Scientist: The target is a GNAT family N-acetyltransferase from Streptomyces, possibly a single domain of it.

Target sequence: MRALMVGTQESRLVVVRGDSASRKSGAEPGFAVVLAYADGHPVGYAYGNRIEHGDRYWQRTAPEPAEEYTRRPAVALKEIGVRDEWRGTGTARRMHDAFLAARDESYVTLMVNPAAGDGKVHQLYQSWGYQDLGQSQPSPASPTLIVMIRSAR

Starting nanobody, numbered sequentially along the chain: QVQLVETGGGLVQPGGSLRLSCAASGFTSHIILMGWARQVPGKGLEWVSYISGDDSTYYQDSVKGRFTISRDNAKSTVYLQMNSLKPEDTAVYYCATLSIDRETFEPSLSWGQGTQVTVSS

Predicted complex (target, then binder):
């Protein structure tokens, strides 16, 4: 028996976890992709993966993060995006929440370019409960990014 | 569509080494995950190792310390160095990629055709 989803939503979310990518039975939930569709067309995506204590993600973050955030695995949201016509619809927040659903990490982290959207992207993450943790330059050619963190719950 | 070409499989004695290569080609350019799964005889498909776009790596516990995944960013190629091979490593090894087209947002999960690795006396 399946409950019919309410048809008032203009987008649907599909979550793909690491066992789909590897086809491994009983795979660890280390990686997830969330896709948003409207009328059969993709309109958004988010993905990320678990990061372990001692990961280069933390090693590249300055100042060194407090041990509270790094001593246990966290989840890093690596990209999240929606088509322009879907901005301001709540779709990105729904994808973010779906990405975190059924996960057991205590913290979620991301990196944001402070210039993105004339600072509005950083402000959006603050409105979702993220706080600045530090800075990172993932490669010499990359801009300096703000590392942000939030409780996963 | 991303096309994947694996090379480097073969027959090797226990304790030996092999290096698998997987070259990705095609017009989809944003690969978010690239790695290796294996089909062990009599068992299902299982995850072995992957590398993400930010070079984060993952290894199945049974291969940690023996296998190393690496990537040549200039060639969109991933490698799996397999050392200290054991008979239980015998499998068909598949390269896989997950990519997303940044303009259309279309996801694509691609698999290679597989390369046989046999570890036997």
């Amino acid at each position: 028996m399946r409950a019919l989803m309410v048809g008032t939503q203009e987008s649907r979310l599909v979550v793909v976890r690491g066992d789909s990518a590897s086809r491994k039975s009983g795979a660890e939930p280390g990686f997830a992709v969330v896709l948003a569709y409207a009328d059969g067309h993709p309109v958004g995506y988010a993905y990320g993966n678990r990061i372990e204590h001692g990961d280069r993600y933390w090693q590249r973050t300055a100042p060194e993060p407090a041990e509270e955030y790094t001593r246990r695995p966290a989840v890093a949201l690596k990209e999240i995006g929606v088509r322009d016509e879907w901005r301001g619809t709540g779709t990105a927040r729904r994808m973010h929440d779906a990405f975190l659903a059924a996960r057991d990490e205590s913290y979620v982290t991301l990196m944001v370019n402070p210039a993105a959207g004339d600072g509005k992207v950083h402000q959006l993450y603050q409105s979702w409960g993220y706080q600045d943790l530090g800075q990172s330059q993932p490669s010499p050619a990359s801009p300096t990014l703000i590392v942000m963190i939030r409780s996963a719950r | 569509q991303v096309q994947l070409v694996e090379t480097g499989g073969g027959l090797v004695q226990p304790g030996g080494s092999l290096r698998l290569s997987c070259a990705a080609s095609g017009f989809t350019s944003h690969i978010i995950l690239m790695g290796w799964a294996r089909q062990v005889p009599g068992k299902g498909l299982e995850w072995v190792s992957y590398i993400s776009g930010d070079d984060s790596t993952y290894y199945q516990d049974s291969v940690k310390g023996r296998f190393t995944i690496s990537r040549d960013n200039a060639k969109s190629t991933v490698y799996l160095q397999m050392n200290s091979l054991k008979p239980e490593d015998t499998a068909v090894y598949y390269c896989a990629t997950l990519s997303i087209d940044r303009e259309t947002f279309e996801p694509s999960l691609s698999w290679g055709q597989g390369t046989q690795v046999t570890v036997s006396s």

What is the site like?

Colleague: Its strands carry hydrophobic F31, V33, L35, Y45 and Y47 alongside charged K78 and E79, with loops and helices around them. All structures and outcomes here are predictions, and none rests on a binding measurement.

Scientist: The first round edits the nanobody with I32W+L109D. What happens?

Colleague: It comes out behind in the prediction. I32 in CDR1 rests against target Y47, and L109 in CDR3 against target A21. The variant has no reliable placement, perhaps from added bulk or from charge at a nonpolar contact.

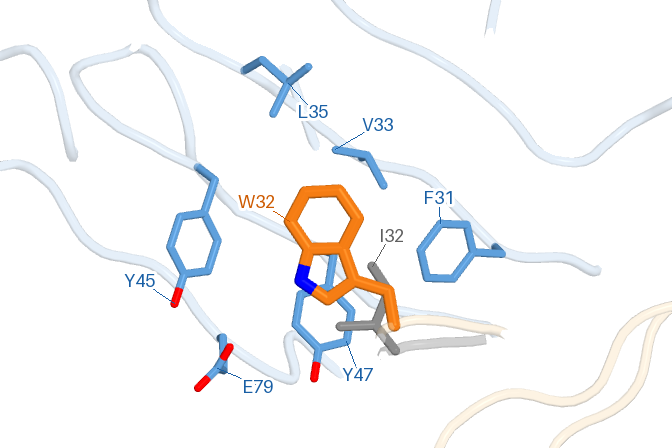
I32W near target F31 and Y47, with the old side chain gray, the new one orange and target residues blue. The close-ups each come from a single predicted structure, whose polar contacts are dashed; the description keeps to bonds found in a majority of the models.

Scientist: And S52R+F105L?

Colleague: The calculation disfavors it, and the pose is uncertain. Arginine in CDR2 would bring positive charge near target K78. F105 in CDR3 lies across target P42 to Y45 and G81 to R83, which leucine may cover less well.

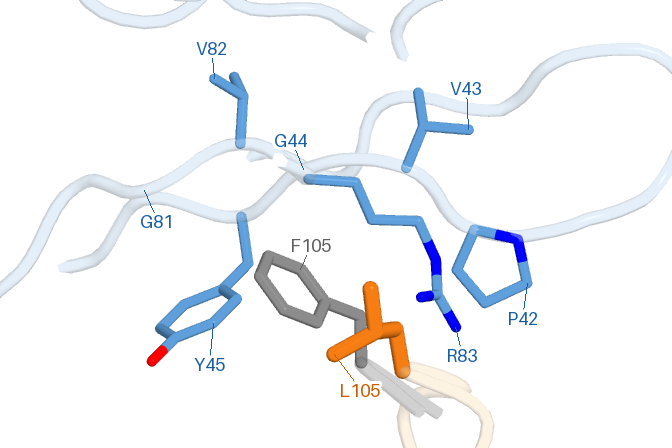
F105L overlaid on the parent pose, by target P42, Y45 and V82.

Scientist: What about S56D+I100P?

Colleague: It is predicted to bind worse, with no dependable pose. S56 only grazes target N49, D55 and K78, while I100 contacts target Y45. Proline could distort CDR3, or aspartate could repel target D55.

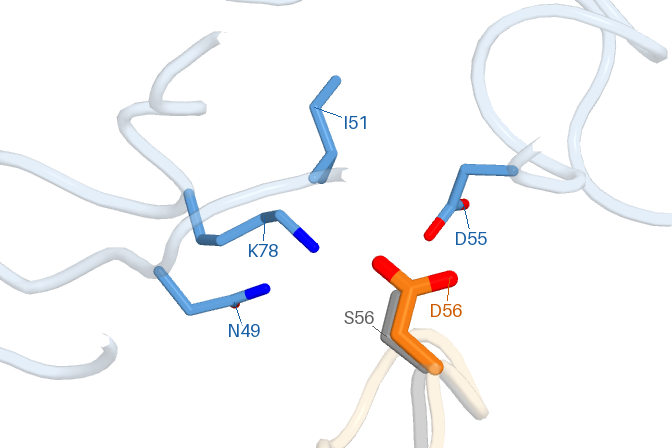
S56D overlaid on the parent pose, near target N49, D55 and K78.

Scientist: How does D54T+E106I fare?

Colleague: The modelled interface deteriorates. Threonine cannot keep the salt bridge from D54 to target K78, a likely cost, whereas E106 hardly reaches target P42. The new contacts are uncertain.

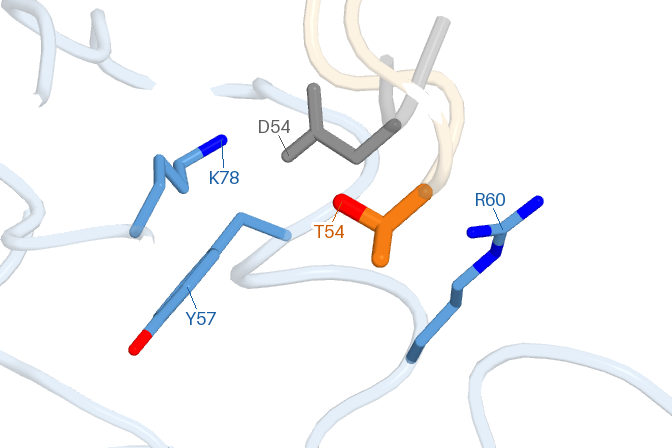
D54T beside target Y57, R60 and K78.

Scientist: And S52R+F105A?

Colleague: This comes out behind in the prediction, without a settled pose. Alanine removes the ring spanning the patch around target Y45, but S52R accompanies both edits at 105, so their effects cannot be separated.

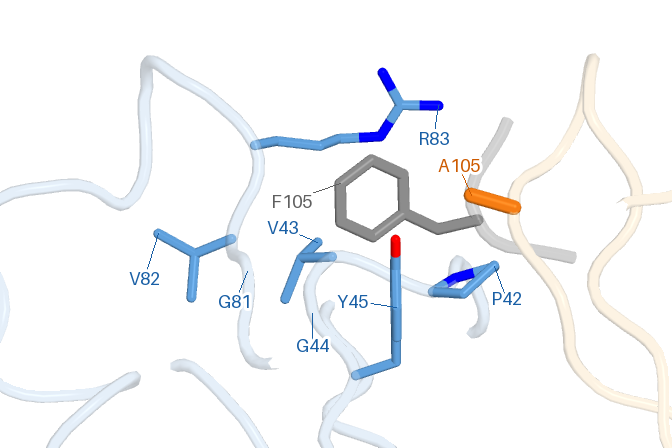
F105A overlaid on the parent pose, by target P42, Y45 and V82.

Scientist: Next is I32L+T104N.

Colleague: The calculation favors it, and it becomes the parent sequence. L32 still meets target Y47, while N104 loses threonine's backbone hydrogen bond with target R83. Binder L33, Y50 and S56 gain contacts with target Y47, N49 and D55 respectively, suggesting a shift in overall fit.

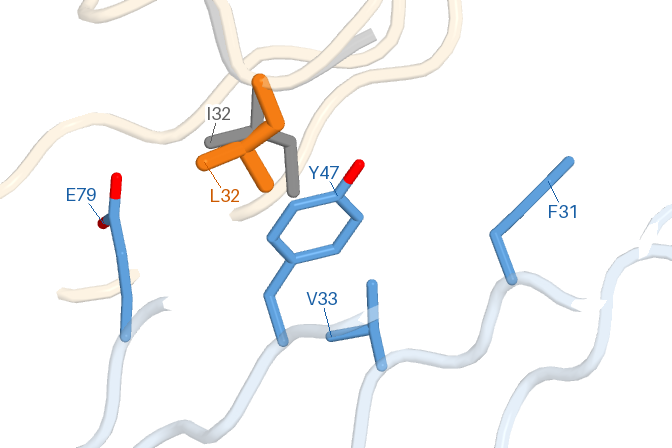
I32L among target F31, V33 and Y47.

Scientist: What does L33T+R102H do?

Colleague: It is predicted to bind far worse and has no clear placement. L33 sits against target F31 and Y47, and R102 forms a salt bridge with target E79. Smaller, polar threonine and mostly neutral histidine probably replace those poorly.

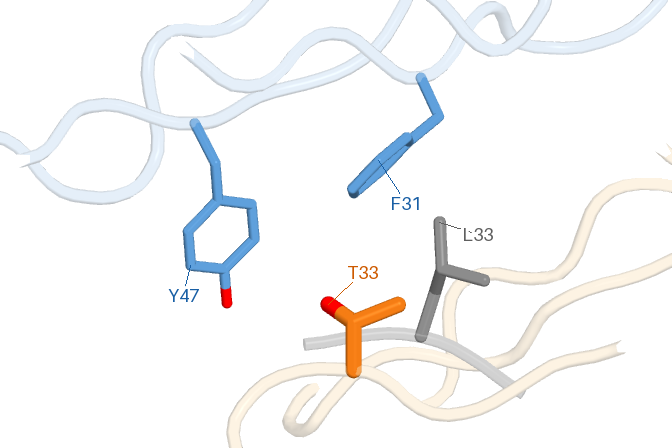
L33T beside target F31 and Y47.

Scientist: Then S52D+N104T?

Colleague: The modelled interface improves, so both edits carry forward. Where serine hydrogen-bonds to target K78, D52 makes a salt bridge and adds hydrogen bonds to target Y47 and N49, plausibly explaining the gain. The restored T104 stays peripheral. Binder E106 gains contact with target P42, while binder L98 leaves target Y47.

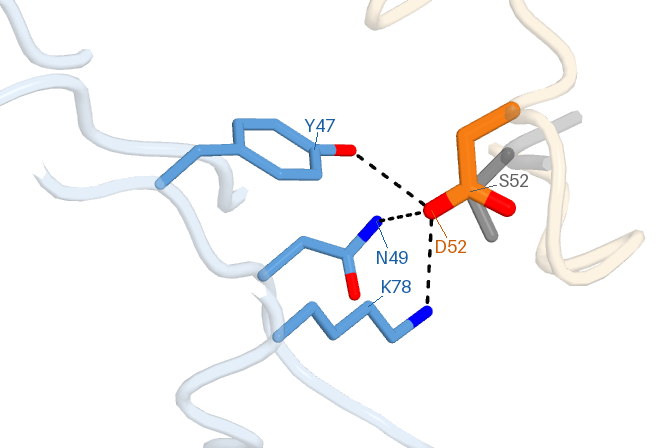
S52D with target Y47, N49 and K78.

Scientist: And T104L+P107L, both in CDR3?

Colleague: The pair comes out ahead in the prediction and joins the parent sequence. P107 contacts target L35, but leucine also reaches V16 and V33, which likely buries more hydrophobic surface. L104 still only brushes target P42 and R83. Binder R102 gains a hydrogen bond to target Y45, and binder E106 loses its P42 contact.

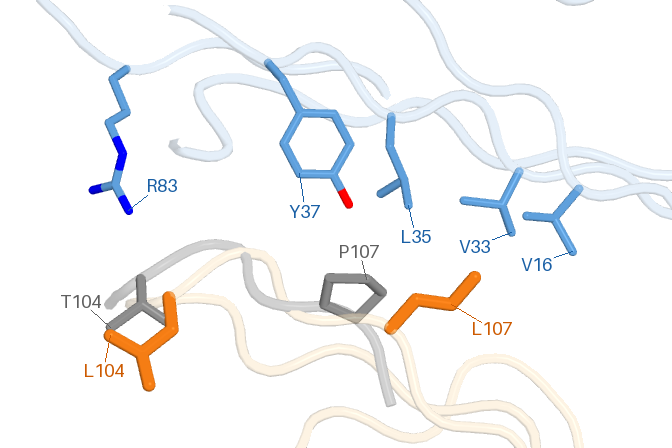
P107L and T104L with target V16, V33, L35 and R83.

Scientist: How about Y50H+L104F?

Colleague: The calculation strongly disfavors it. In CDR2, histidine keeps tyrosine's contact with target P29 and hydrogen bond to N49, but loses the F31 packing and the hydrogen bond to P29's backbone, perhaps through shorter reach. F104 hardly engages the target. Binder W47 and D54 also lose packing against target F31 and K78 respectively.

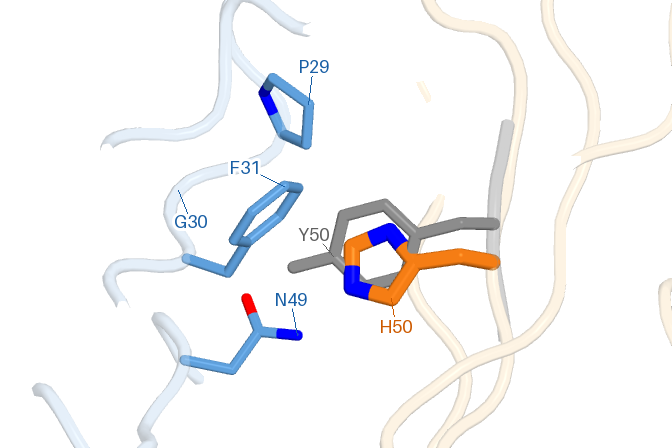
Y50H near target P29, F31 and N49.

Scientist: What follows from H30S+L32W in CDR1?

Colleague: Predicted binding is worse. W32 reaches beyond target Y47 to F31, V33, G48 and N49, but S30 gives up histidine's hydrogen bond and packing with target E79. Binder I100 and R102 gain packing, while D52 and S56 lose hydrogen bonds and D54 loses packing. The larger ring may displace CDR2.

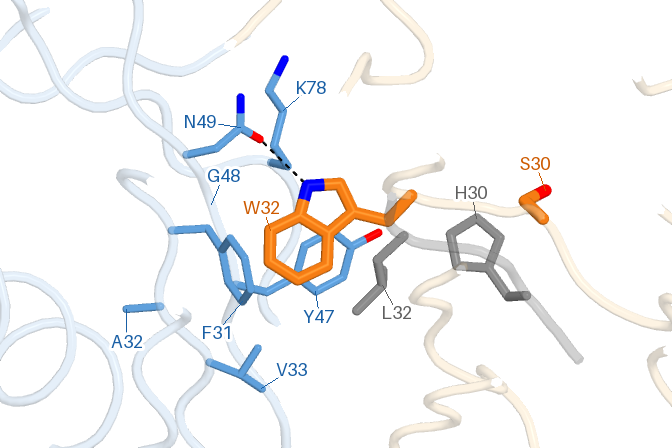
L32W and H30S with target F31, V33, Y47 and N49.

Scientist: And Y58N+F105Y?

Colleague: The modelled interface deteriorates. Y105 keeps phenylalanine's contacts, but N58 in CDR2 loses the ring's packing on target E28 and P29, the likelier cost. Binder W47 also leaves target F31.

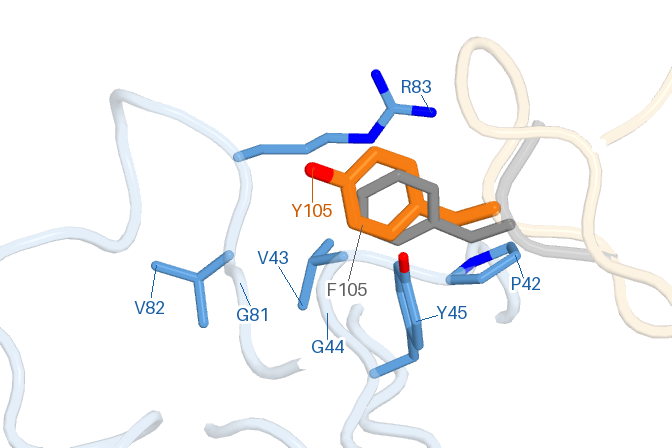
F105Y against target P42, Y45, V82 and R83.

Scientist: What of E103S+L104F?

Colleague: It falls far behind in the prediction, with no trustworthy pose. E103 bonds to target R83 through backbone, which serine could also do, and L104 is peripheral. The contacts leave this unexplained.

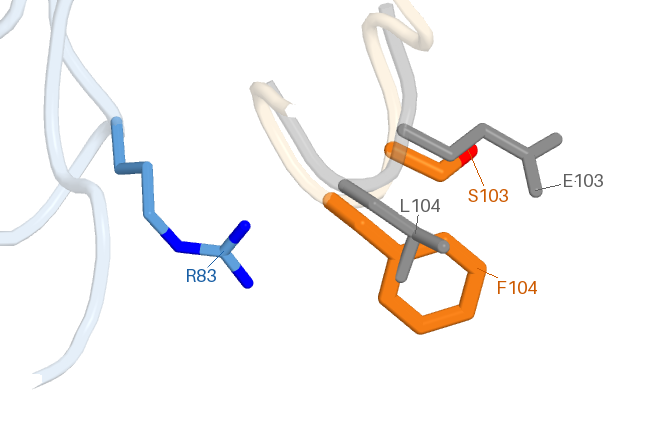
E103S and L104F beside target R83.

Scientist: And Y50H+L98F?

Colleague: It is predicted to bind much worse, and its placement is unresolved. Y50 and CDR3's L98 both lean on target F31, so shortening one and enlarging the other may spoil that fit.

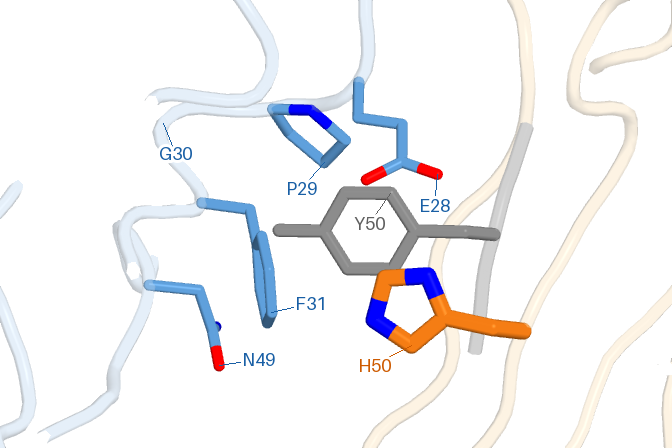
Y50H by target P29, F31 and N49.

Scientist: How does D52L+I100P turn out?

Colleague: The calculation disfavors it heavily and settles on no pose. Leucine cannot make D52's polar bonds to target Y47, N49 and K78, and proline may disturb the contact between I100 and target Y45.

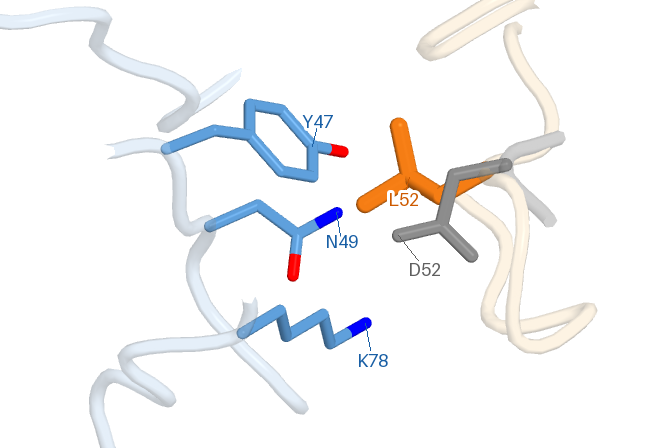
D52L overlaid on the parent pose, near target Y47, N49 and K78.

Scientist: Then H30R+S56Y?

Colleague: The modelled interface deteriorates sharply, leaving the pose uncertain. Arginine might suit target E79 in charge yet lack histidine's fit. Tyrosine may be too large where S56 hydrogen-bonds to target D55 and K78.

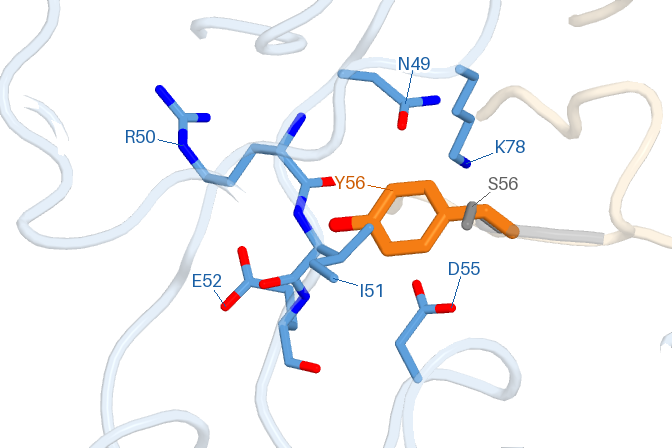
S56Y overlaid on the parent pose, near target N49, D55 and K78.

Scientist: What about Y50V+L98F?

Colleague: It comes out far behind in the prediction, without a credible pose. Valine lacks the ring and hydroxyl that Y50 presents to target P29, F31 and N49, though L98F could also crowd F31.

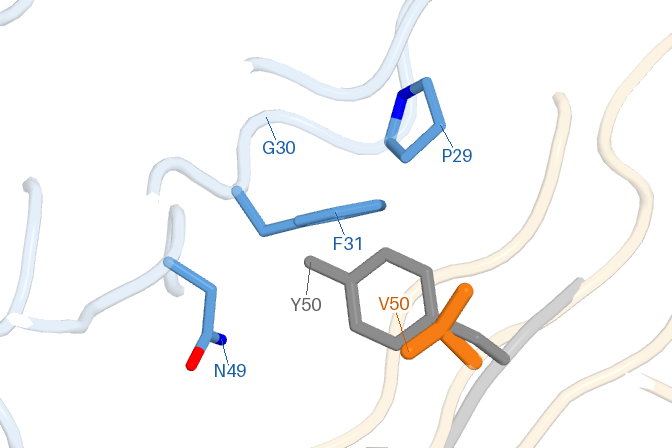
Y50V near target P29, F31 and N49.

Scientist: And Y58R+E103Y?

Colleague: The prediction is about level, so the parent sequence stays. R58 trades packing on target E28 and P29 for hydrogen bonds to their backbones and a salt bridge with target E52, possibly offset by the like charge of target R50. Y103 keeps the backbone bond to target R83.

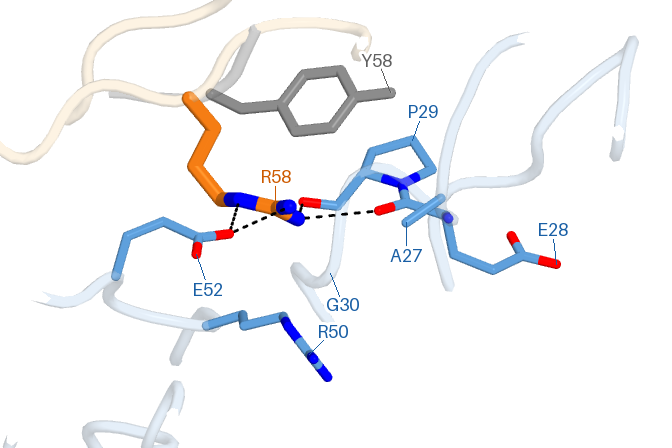
Y58R among target E28, P29, R50 and E52.

Scientist: Which design is best overall?

Colleague: The one with I32L+S52D+T104L+P107L, predicted to bind far better than the start, with a confidently modelled interface.

Final sequence: QVQLVETGGGLVQPGGSLRLSCAASGFTSHILLMGWARQVPGKGLEWVSYIDGDDSTYYQDSVKGRFTISRDNAKSTVYLQMNSLKPEDTAVYYCATLSIDRELFELSLSWGQGTQVTVSS

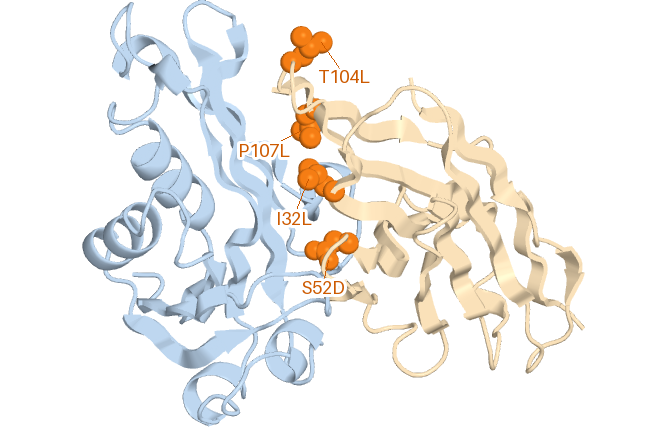
The final complex, with the target pale blue, the binder pale orange and side chains that differ from the start as orange spheres.

Scientist: So what does this target want from a binder?

Colleague: Edits come in pairs, so single positions are inferred. The predictions favor hydrophobic cover for the strands: leucines at binder 32, 33 and 98 around target Y47 and F31, I100 and F105 by target Y45, and L107 over target V16, V33 and L35.

They also favor matched polar partners: binder D52 and D54 for target K78, H30 and R102 for target E79, and a small S56 by target D55. Tyrosine at binder 50 supplies both packing and hydrogen bonds, while 58 appears to accept tyrosine or arginine.

They disfavor designs with tryptophan at binder 32, phenylalanine at 98 or 104, proline at 100, smaller side chains at 50, a nonaromatic residue at 105, or arginine or leucine at 52.